Antibody Fv designs against a DUF5678 domain-containing protein from Tannerella serpentiformis

The binder covers a stretch of the target's strands, the loops beside them and a helical edge, a surface that mixes aromatic side chains with acids and arginines. The target is a DUF5678 domain-containing protein from Tannerella serpentiformis, and the sequence may be just one of its domains. Every structure and binding effect described here is computed rather than measured.

Target sequence: MRNRNIVEIRVAIRQYKNYWWACLFGKPDIEVTGPTEENVKSQIRDHLYEQQSLGQYPPKAVFEIMYVYRPPRLNH

Starting Fv: VH: EVQLVQSGAEVKKPGESLKISCKGSGYKVTNYSISWVRQMPGKGLEWMGFIAFNNGFTNYAPSFQGQVTISADKSISTAYLQWSSLKASDTAMYYCARGEVYKEQPTLYSWGQGTLVTVSS VL: DIQMTQSPSSLSASVGDRVTITCRASQSIDDFLAWYQQKPGKAPKLLIYAASGLASGVPSRFSGSGSGTDFTLTISSLQPEDFATYYCQQSDDSYYTFGQGTKVEIK

In silico complex, binder last:
Amino acid sequence: MRNRNIVEIRVAIRQYKNYWWACLFGKPDIEVTGPTEENVKSQIRDHLYEQQSLGQYPPKAVFEIMYVYRPPRLNH
Amino acid sequence: EVQLVQSGAEVKKPGESLKISCKGSGYKVTNYSISWVRQMPGKGLEWMGFIAFNNGFTNYAPSFQGQVTISADKSISTAYLQWSSLKASDTAMYYCARGEVYKEQPTLYSWGQGTLVTVSS
Amino acid sequence: DIQMTQSPSSLSASVGDRVTITCRASQSIDDFLAWYQQKPGKAPKLLIYAASGLASGVPSRFSGSGSGTDFTLTISSLQPEDFATYYCQQSDDSYYTFGQGTKVEIK
């Protein structure tokens, strides 16, 4: 059975030398940083669920997140 | 609206400890980071590091790593900058600034008024 | 480390003059550059983001240009309230490095 309340979300994500960074693509009202890729992805999901609970998204929405990876910035 | 209110000026002696604060209001603090910026008398701005309020993650500029501690208490929307043993060379104005993203780029949009720290014998 | 070098270190100009300040990065930072204004005794204020975007409430006489390593802040007609020190800052890597500053004095 398909979920008809799919919400597509684009997220800019980047690896730095000492951390990962992400934000909602074109909607920068959240910026997340953390030590791993998985950590920042988890923070993005937590934000989306919180916004959904506050009525910013349909209560039955299922988020499909497209991570748009920028070139890493790894200083040597 | 968005405000960053820093603790008052400090006069200290070398070897003393110090913790200064930056309290944010008018926004959801867990969505943002706070940077600390040093300005020594008559000198330019130096970025020291940031802290993410949500999880306490910190990132320091190399010259400040191990020299100061950046921390936060999200229950009172406050970031801290802390020294365990002050030096005369720590005499400076210290600003906090909220990181904000423009065109998917981190930028320092909102600034506190600064905390003057004077360290002299 | 990405080093940011501003030029000139200081300048004097008259009201109405066109003022140009440059900032050079030691390696490409694409358009990850901001410009700030700081008046004596005050916190810095964001002027330009992403090399060329005008921040909210900033007069249109301010403009930014450049990408890669060479960037320019321009004040098309200097006003008395533009007496300040100007800083560029890169945000392309982990350490948001400032330039050393350019002091603008009114003649």
């Amino acid at each position: 059975m398909r979920n008809r309340n799919i919400v597509e979300i684009r997220v800019a994500i980047r690896q730095y030398k000492n951390y990962w960074w992400a934000c909602l693509f074109g909607k920068p009202d959240i910026e997340v940083t953390g030590p791993t890729e998985e950590n920042v992805k988890s923070q993005i999901r937590d934000h989306l669920y919180e916004q959904q609970s506050l009525g910013q998204y349909p209560p039955k929405a299922v988020f499909e997140i497209m991570y748009v990876y920028r070139p890493p910035r790894l200083n040597h | 609206e968005v405000q960053l209110v820093q603790s008052g000026a400090e006069v200290k002696k070398p070897g003393e400890s110090l913790k200064i604060s930056c309290k944010g209001s008018g926004y959801k603090v867990t969505n943002y980071s706070i940077s600390w910026v040093r300005q020594m008398p008559g000198k330019g701005l130096e970025w020291m590091g940031f802290i993410a309020f949500n999880n306490g993650f910190t990132n320091y500029a190399p010259s400040f790593q191990g020299q100061v501690t950046i921390s936060a208490d999200k229950s009172i929307s406050t970031a801290y900058l802390q020294w365990s043993s002050l030096k005369a060379s720590d005499t400076a104005m210290y600003y906090c600034a909220r990181g904000e993203v423009y065109k998917e780029q981190p930028t320092l949009y909102s600034w506190g008024q600064g905390t003057l720290v004077t360290v002299s014998s | 480390d990405i080093q940011m070098t501003q030029s000139p270190s200081s300048l004097s100009a008259s009201v109405g003059d066109r003022v140009t300040i440059t900032c050079r990065a030691s390696q490409s930072i694409d358009d990850f550059l901001a410009w700030y204004q700081q008046k004596p005794g005050k916190a810095p204020k964001l002027l330009i983001y992403a090399a060329s975007g005008l921040a909210s409430g900033v007069p249109s006489r301010f403009s930014g240009s450049g990408s890669g390593t060479d960037f320019t802040l321009t004040i098309s007609s200097l006003q008395p309230e533009d007496f300040a020190t100007y800083y560029c800052q890169q945000s392309d890597d982990s350490y948001y490095t400032f330039g050393q500053g350019t002091k603008v004095e009114i003649k």

Numbering runs sequentially along each chain and follows no antibody scheme. Binder residues are marked heavy or light, and unmarked residues belong to the target. Each design is made from the baseline, the best design so far, and compared with it.

With heavy Glu104→Pro, the binder is predicted to rank below the baseline. The CDR-H3 glutamate lies against Ala12, Cys23 and Phe25, hydrogen bonds to the Gly26 backbone, and holds Arg70 by a salt bridge and a backbone hydrogen bond. The proline variant has no reliable pose. Proline restricts the backbone and has no polar side chain, which may not suit this loop.

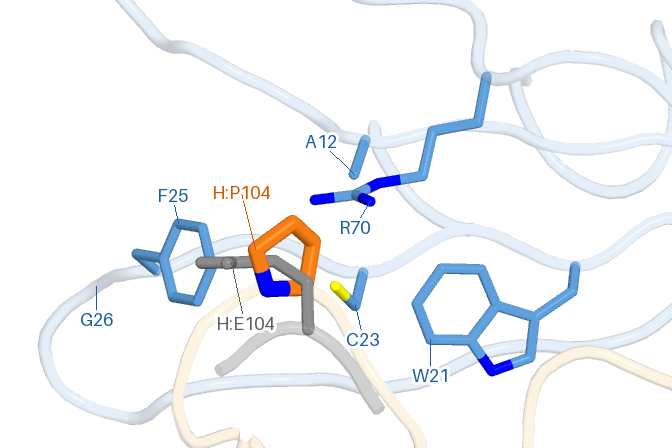
Heavy Glu104→Pro near Ala12, Cys23, Phe25 and Arg70, with the old side chain gray, the new one orange and the target's residues blue. Only one of the repeated predictions is pictured each time, with dashes for its possible hydrogen bonds; the discussion ignores those that don't recur across predictions.

For heavy Asn31→His + heavy Phe57→Arg, predicted binding suffers. The CDR-H1 asparagine rests on Ile30 and pairs backbone to backbone with Glu31, while the CDR-H2 phenylalanine covers Tyr19, Thr33, Gly34 and Pro35. The variant cannot be placed with confidence. A charged side chain seems a poor match for that uncharged patch, but either mutation could be responsible.

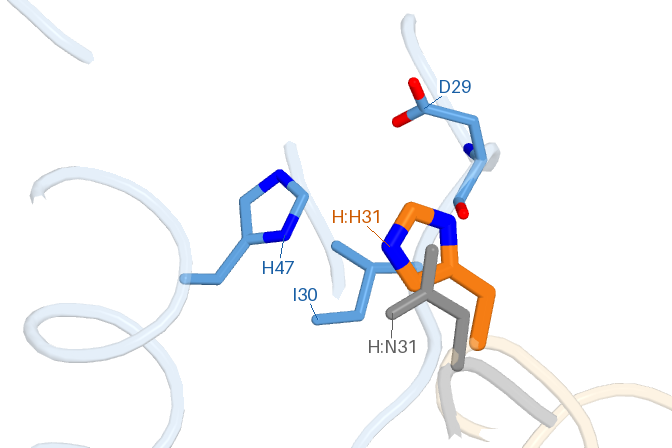
Heavy Asn31→His near Asp29, Ile30 and His47, with the variant laid onto the earlier pose.

If heavy Glu100→Ser is tested, it is expected to come out far ahead of the baseline. The CDR-H3 glutamate has no lasting contact, and the serine only grazes Asp29. Nearby, however, heavy Tyr32 gains packing on Asp29 and a hydrogen bond to its backbone, and heavy Ser33 bonds to Glu31, though some packing on Trp21, Phe25 and Arg73 is lost. Removing a negative charge probably lets the heavy chain settle against the acidic Asp29 and Glu31. This design becomes the baseline.

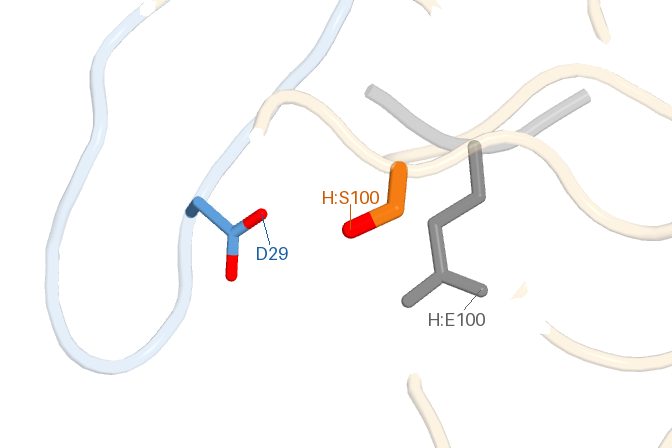
Heavy Glu100→Ser beside Asp29.

With heavy Phe57→Tyr + light Tyr95→Arg, the binder likely ranks far below the baseline in predicted binding. In the baseline the phenylalanine leans on Tyr19 and the CDR-L3 tyrosine on His76. No dependable pose emerges for the variant, so the contacts cannot explain the drop or assign it to either mutation.

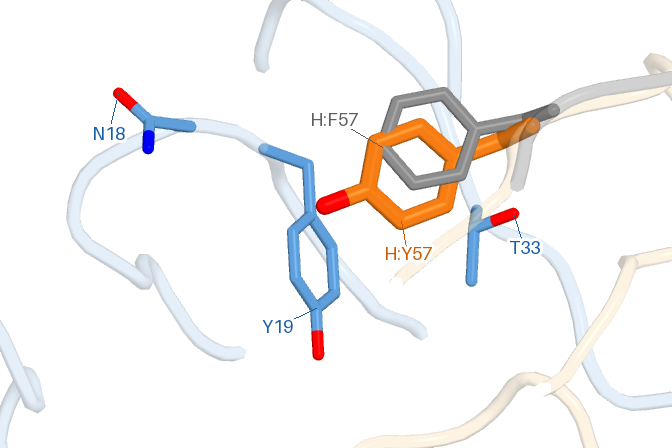
Heavy Phe57→Tyr near Asn18, Tyr19 and Thr33, with the variant laid onto the earlier pose.

For heavy Gly99→His, predicted binding improves. The CDR-H3 glycine hardly reaches Glu31, whereas histidine packs against it and forms a hydrogen bond. A ring that can donate a hydrogen bond suits a carboxylate, and this apparently outweighs the loss of the bond from heavy Tyr32 to the Asp29 backbone. The histidine joins the baseline.

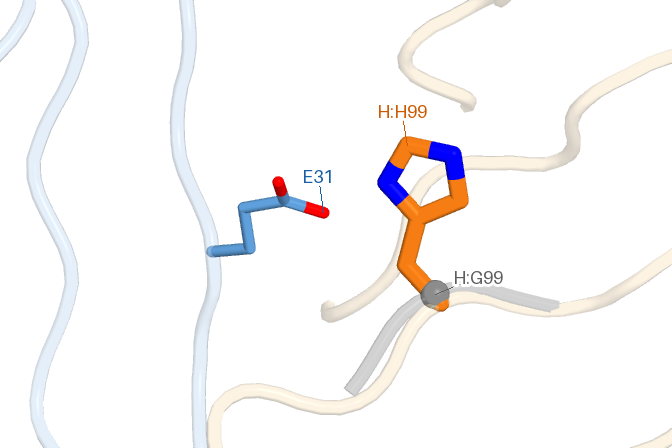
Heavy Gly99→His beside Glu31.

If heavy Val101→Arg + light Ser94→Val is tested, it is predicted to fall far behind the baseline. The CDR-H3 valine sits among Cys23, Phe25, Asp29 and Glu31. Arginine keeps only Asp29 of these, adding a salt bridge to it and a hydrogen bond to the Gly26 backbone. At light position 94, packing shifts from Tyr16 and Tyr19 to Tyr16 and Trp21. Heavy Ser33 and heavy His99 both lose their hydrogen bonds to Glu31, which may cost more than the salt bridge returns, though the two mutations cannot be separated.

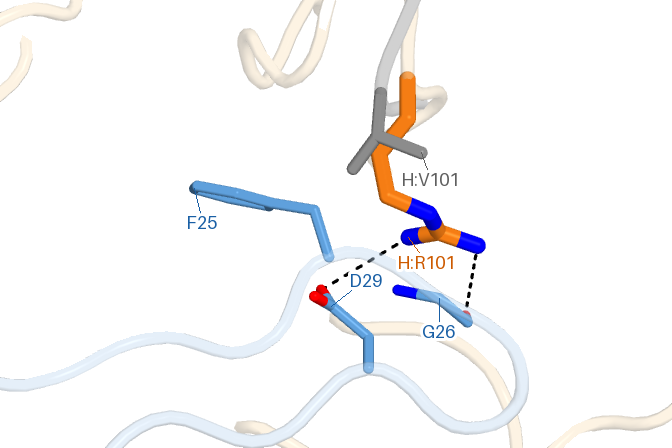
Heavy Val101→Arg near Phe25, Gly26 and Asp29, with the old binder laid onto the new pose.

With heavy Val101→Thr, the modelled binder ranks below the baseline. Threonine has nearly the shape of valine, retains Cys23 and Glu31, and hydrogen bonds to Asp29. It no longer packs on Phe25, however, and neither does heavy Tyr102. The hydroxyl seems a poor exchange for nonpolar contact with that ring.

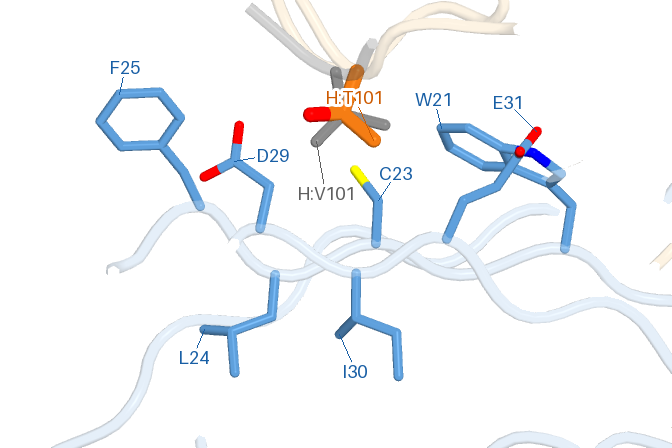
Heavy Val101→Thr among Cys23, Phe25, Asp29 and Glu31.

For heavy Asn54→Gly, predicted binding is essentially unaffected. The CDR-H2 asparagine hydrogen bonds to Gln43 on the helical edge, and glycine makes no steady contact. The bond appears to be worth little, perhaps because water can replace it. The baseline keeps the asparagine.

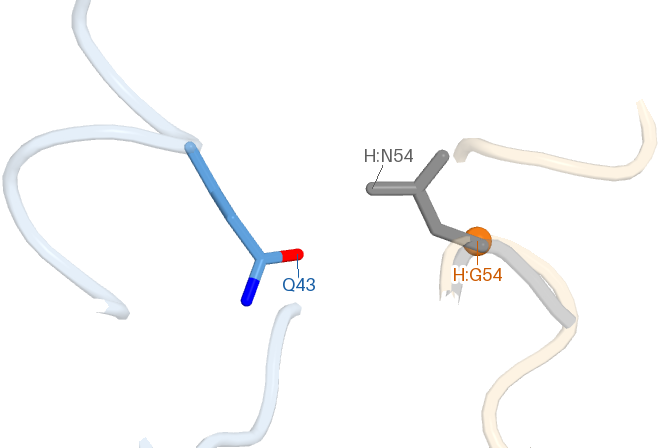
Heavy Asn54→Gly beside Gln43.

If heavy Val101→Tyr is tested, it is expected to land far behind the baseline. Tyrosine still touches Cys23, Asp29 and Glu31 and adds a hydrogen bond to Glu31, but like arginine and threonine it misses Phe25. Heavy His99 also loses its packing on Glu31, and heavy Glu104 its packing on Cys23. The ring probably crowds a site better filled by something compact and nonpolar.

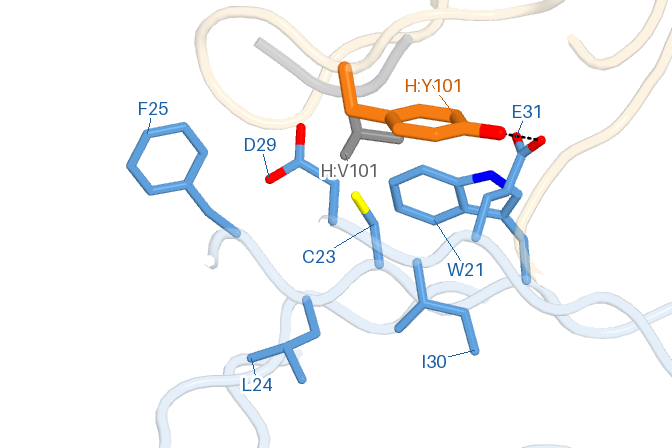
Heavy Val101→Tyr among Cys23, Phe25, Asp29 and Glu31.

With light Asp92→Glu, the binder is predicted to rank below the baseline. The CDR-L3 aspartate forms salt bridges with Arg14 and Arg73, and its backbone hydrogen bonds to Arg14 and Tyr16. Glutamate keeps only the Arg14 interactions. Since the charge is the same, the extra methylene likely spoils the geometry needed to engage both arginines.

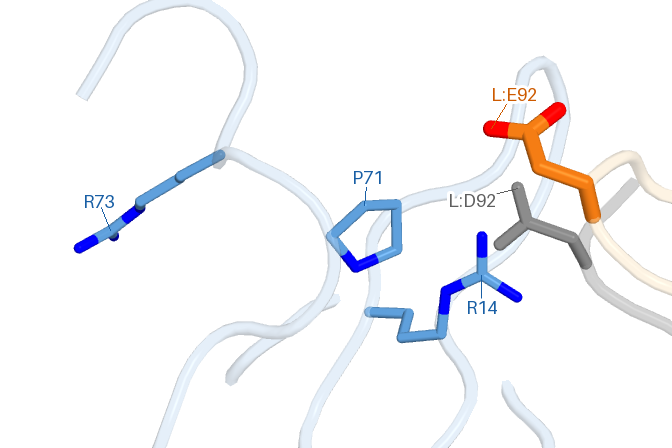
Light Asp92→Glu near Arg14, Pro71 and Arg73.

For heavy Ala52→Thr + light Ser91→Tyr, predicted binding suffers badly. The CDR-H2 alanine just brushes Thr33, and threonine forms a hydrogen bond to it. The CDR-L3 serine is in faint contact with Tyr16, and tyrosine only skims Arg14 and Tyr16. These contacts do not explain the result, although both mutations add bulk where there may be little room.

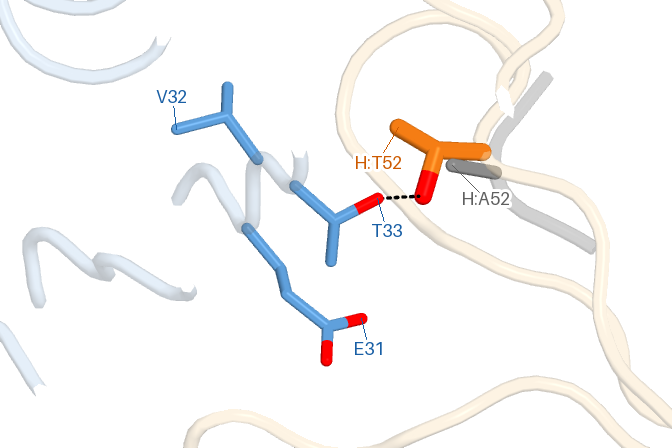
Heavy Ala52→Thr near Glu31, Val32 and Thr33.

If heavy Glu104→Gln is tested, it should come out level with the baseline in the predictions. Glutamine gives up the salt bridges to Arg10 and Arg70 but keeps the packing on Ala12 and Cys23 and the backbone hydrogen bond to Arg70. Together with the proline result, this suggests that side-chain shape and an unhindered backbone matter more here than charge. The glutamate stays.

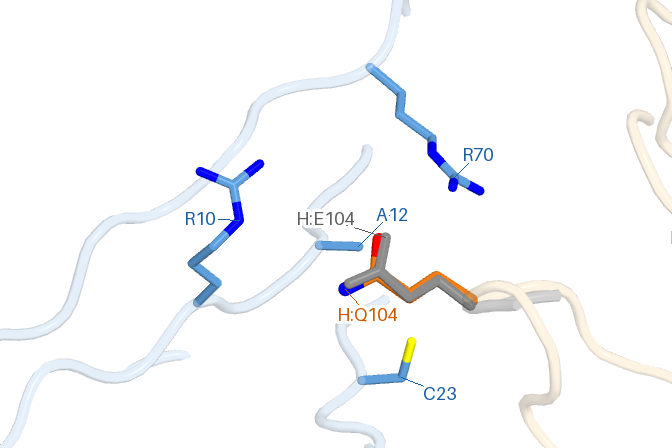
Heavy Glu104→Gln among Arg10, Ala12, Cys23 and Arg70.

With light Tyr95→Leu, the modelled binder ranks below the baseline. Tyrosine lies against His76, whereas leucine finds no steady partner, and heavy Tyr102 slips off Phe25. An aromatic ring probably offers a reach and a flat face that leucine cannot, which would also fit the earlier design carrying arginine here.

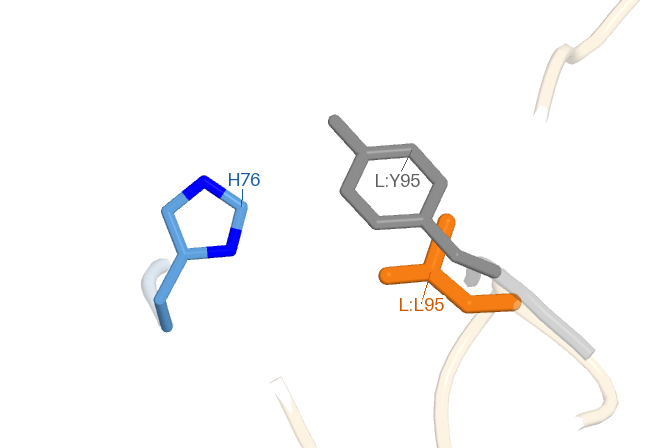
Light Tyr95→Leu beside His76.

For light Tyr96→Lys, predicted binding hardly changes. The CDR-L3 tyrosine makes only marginal contact with Glu31, and lysine instead hydrogen bonds to Tyr19. The new bond brings no clear benefit, and the mutation is not carried forward.

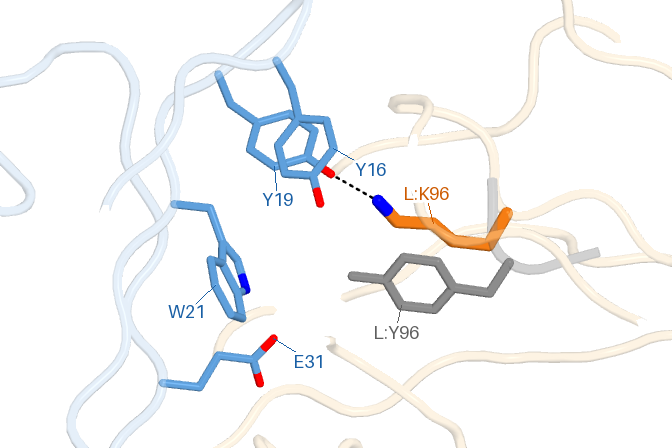
Light Tyr96→Lys near Tyr16, Tyr19, Trp21 and Glu31.

If heavy Asn31→Tyr + heavy Ser33→Thr is tested, it is expected to come out ahead of the baseline. Tyrosine keeps the asparagine's contact with Ile30 and backbone pairing with Glu31. It drops a bond to the Asp29 backbone but extends to Pro28, His47 and Gln51, hydrogen bonding to Gln51. Threonine preserves the serine's bond to Glu31. Heavy Tyr32 gains bonds to the side chain and backbone of Asp29, and the heavy Thr30 backbone bonds to His47. CDR-H1 thus spans more of the surface between loop and helix, a plausible source of the gain, though neither mutation is tested alone. Both enter the baseline.

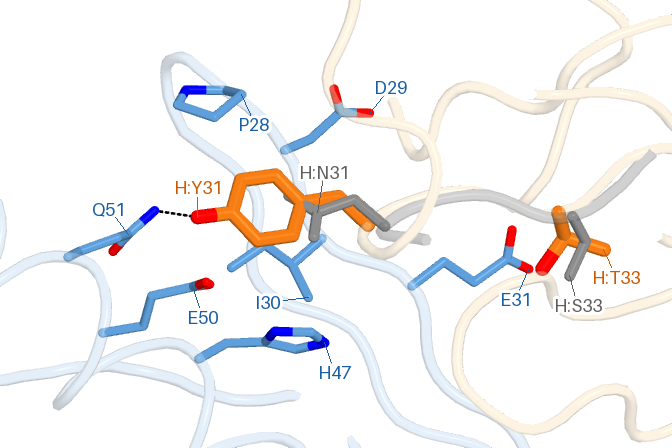
Heavy Asn31→Tyr + heavy Ser33→Thr near Pro28, Asp29, Ile30, Glu31, His47 and Gln51.

With heavy Ser100→Glu, the binder is predicted to rank far below the baseline. The restored glutamate again finds no stable partner, where serine lightly touches Asp29. Heavy Tyr31 loses Pro28 and its backbone pairing with Glu31, and heavy Thr30 loses His47. Renewed contacts with Trp21, Phe25 and Arg73 do not compensate. This reversal supports the idea that an acid here pushes the heavy chain off the acidic patch.

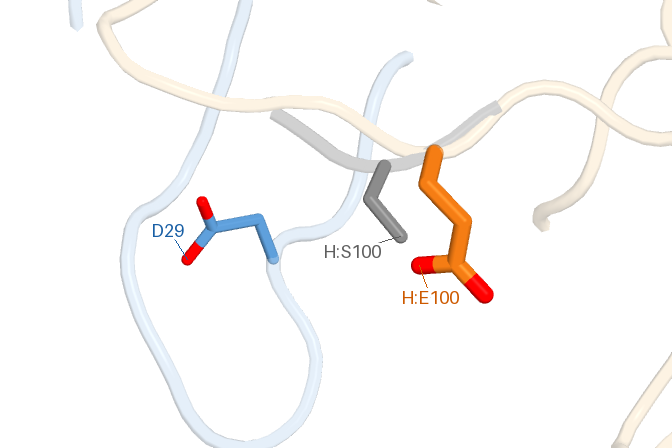
Heavy Ser100→Glu beside Asp29.

For light Phe32→Tyr + light Asp92→Gly, predicted binding suffers. The CDR-L1 ring moves from Arg70 to Arg14. Glycine retains a backbone bond to Arg14 but loses both salt bridges, the bond to Tyr16 and the packing on Arg73. CDR-H1 also loses contacts with Pro28, His47 and Gln51, despite some gains elsewhere. Removing the aspartate is a plausible cause, given the glutamate result, but the tyrosine may contribute.

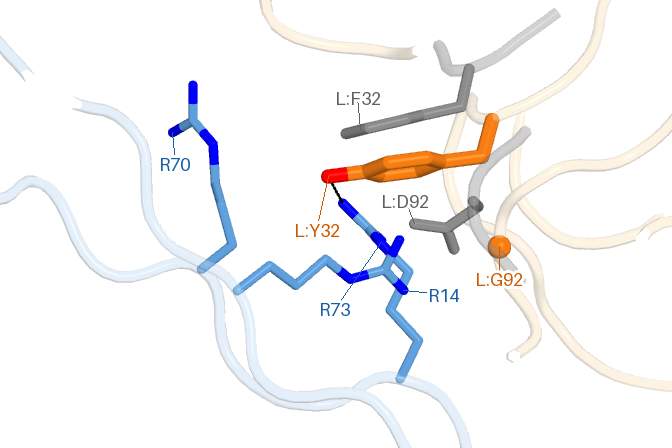
Light Phe32→Tyr + light Asp92→Gly near Arg14, Arg70 and Arg73.

If light Phe32→Trp is tested, it is expected to come out level with the baseline. The larger ring adds Arg14 and Trp21 to the phenylalanine's contact with Arg70. Meanwhile heavy Glu104 loses its salt bridge and backbone bond to Arg70, and light Asp92 stops packing on Arg73. Gains and losses appear to cancel, and the phenylalanine stays.

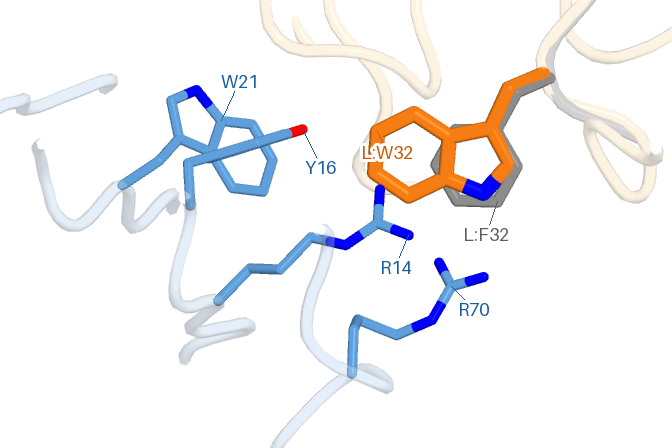
Light Phe32→Trp among Arg14, Tyr16, Trp21 and Arg70.

The best design overall carries heavy Asn31→Tyr + heavy Ser33→Thr + heavy Gly99→His + heavy Glu100→Ser, with the light chain unchanged. It is predicted to bind far better than the starting Fv, and its interface is modelled with confidence.

Final Fv: VH: EVQLVQSGAEVKKPGESLKISCKGSGYKVTYYTISWVRQMPGKGLEWMGFIAFNNGFTNYAPSFQGQVTISADKSISTAYLQWSSLKASDTAMYYCARHSVYKEQPTLYSWGQGTLVTVSS VL: DIQMTQSPSSLSASVGDRVTITCRASQSIDDFLAWYQQKPGKAPKLLIYAASGLASGVPSRFSGSGSGTDFTLTISSLQPEDFATYYCQQSDDSYYTFGQGTKVEIK

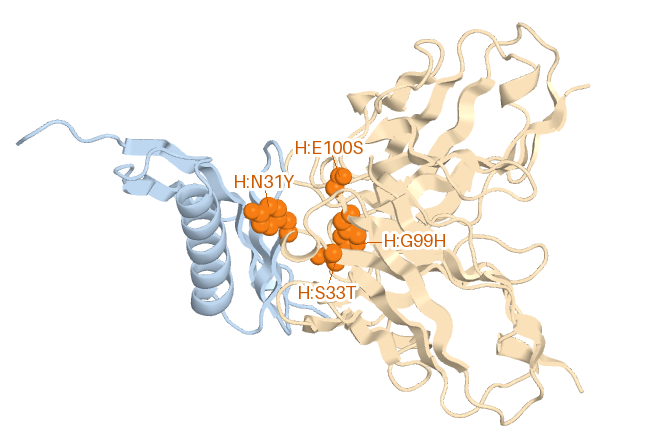
The whole final complex, with the target pale blue, the binder pale orange and side chains that differ from the start as orange spheres.

The predictions favor a binder that meets Asp29 and Glu31 with hydrogen bond donors, as heavy Tyr32, heavy Thr33 and heavy His99 do, and has a small neutral residue at heavy position 100. They favor compact, nonpolar heavy Val101 against Cys23 and Phe25, the short acid light Asp92 between Arg14 and Arg73, and an aromatic at light position 95 against His76. Heavy Tyr31 reaching the helix belongs to a favored pair of mutations, and heavy Phe57 on Tyr19 seems worth keeping, although both positions change only in combinations. The charge at heavy position 104 and the bond from heavy Asn54 look dispensable, and light positions 32 and 96 allow some variation.

The predictions disfavor, above all, an acid at heavy position 100 and bulk at heavy position 101. They also weigh against a polar residue at heavy position 101, proline at heavy position 104, a longer acid at light position 92, and enlarging heavy Ala52 and light Ser91 together. On this surface, a new hydrogen bond or salt bridge is not expected to help if it displaces the contacts around it.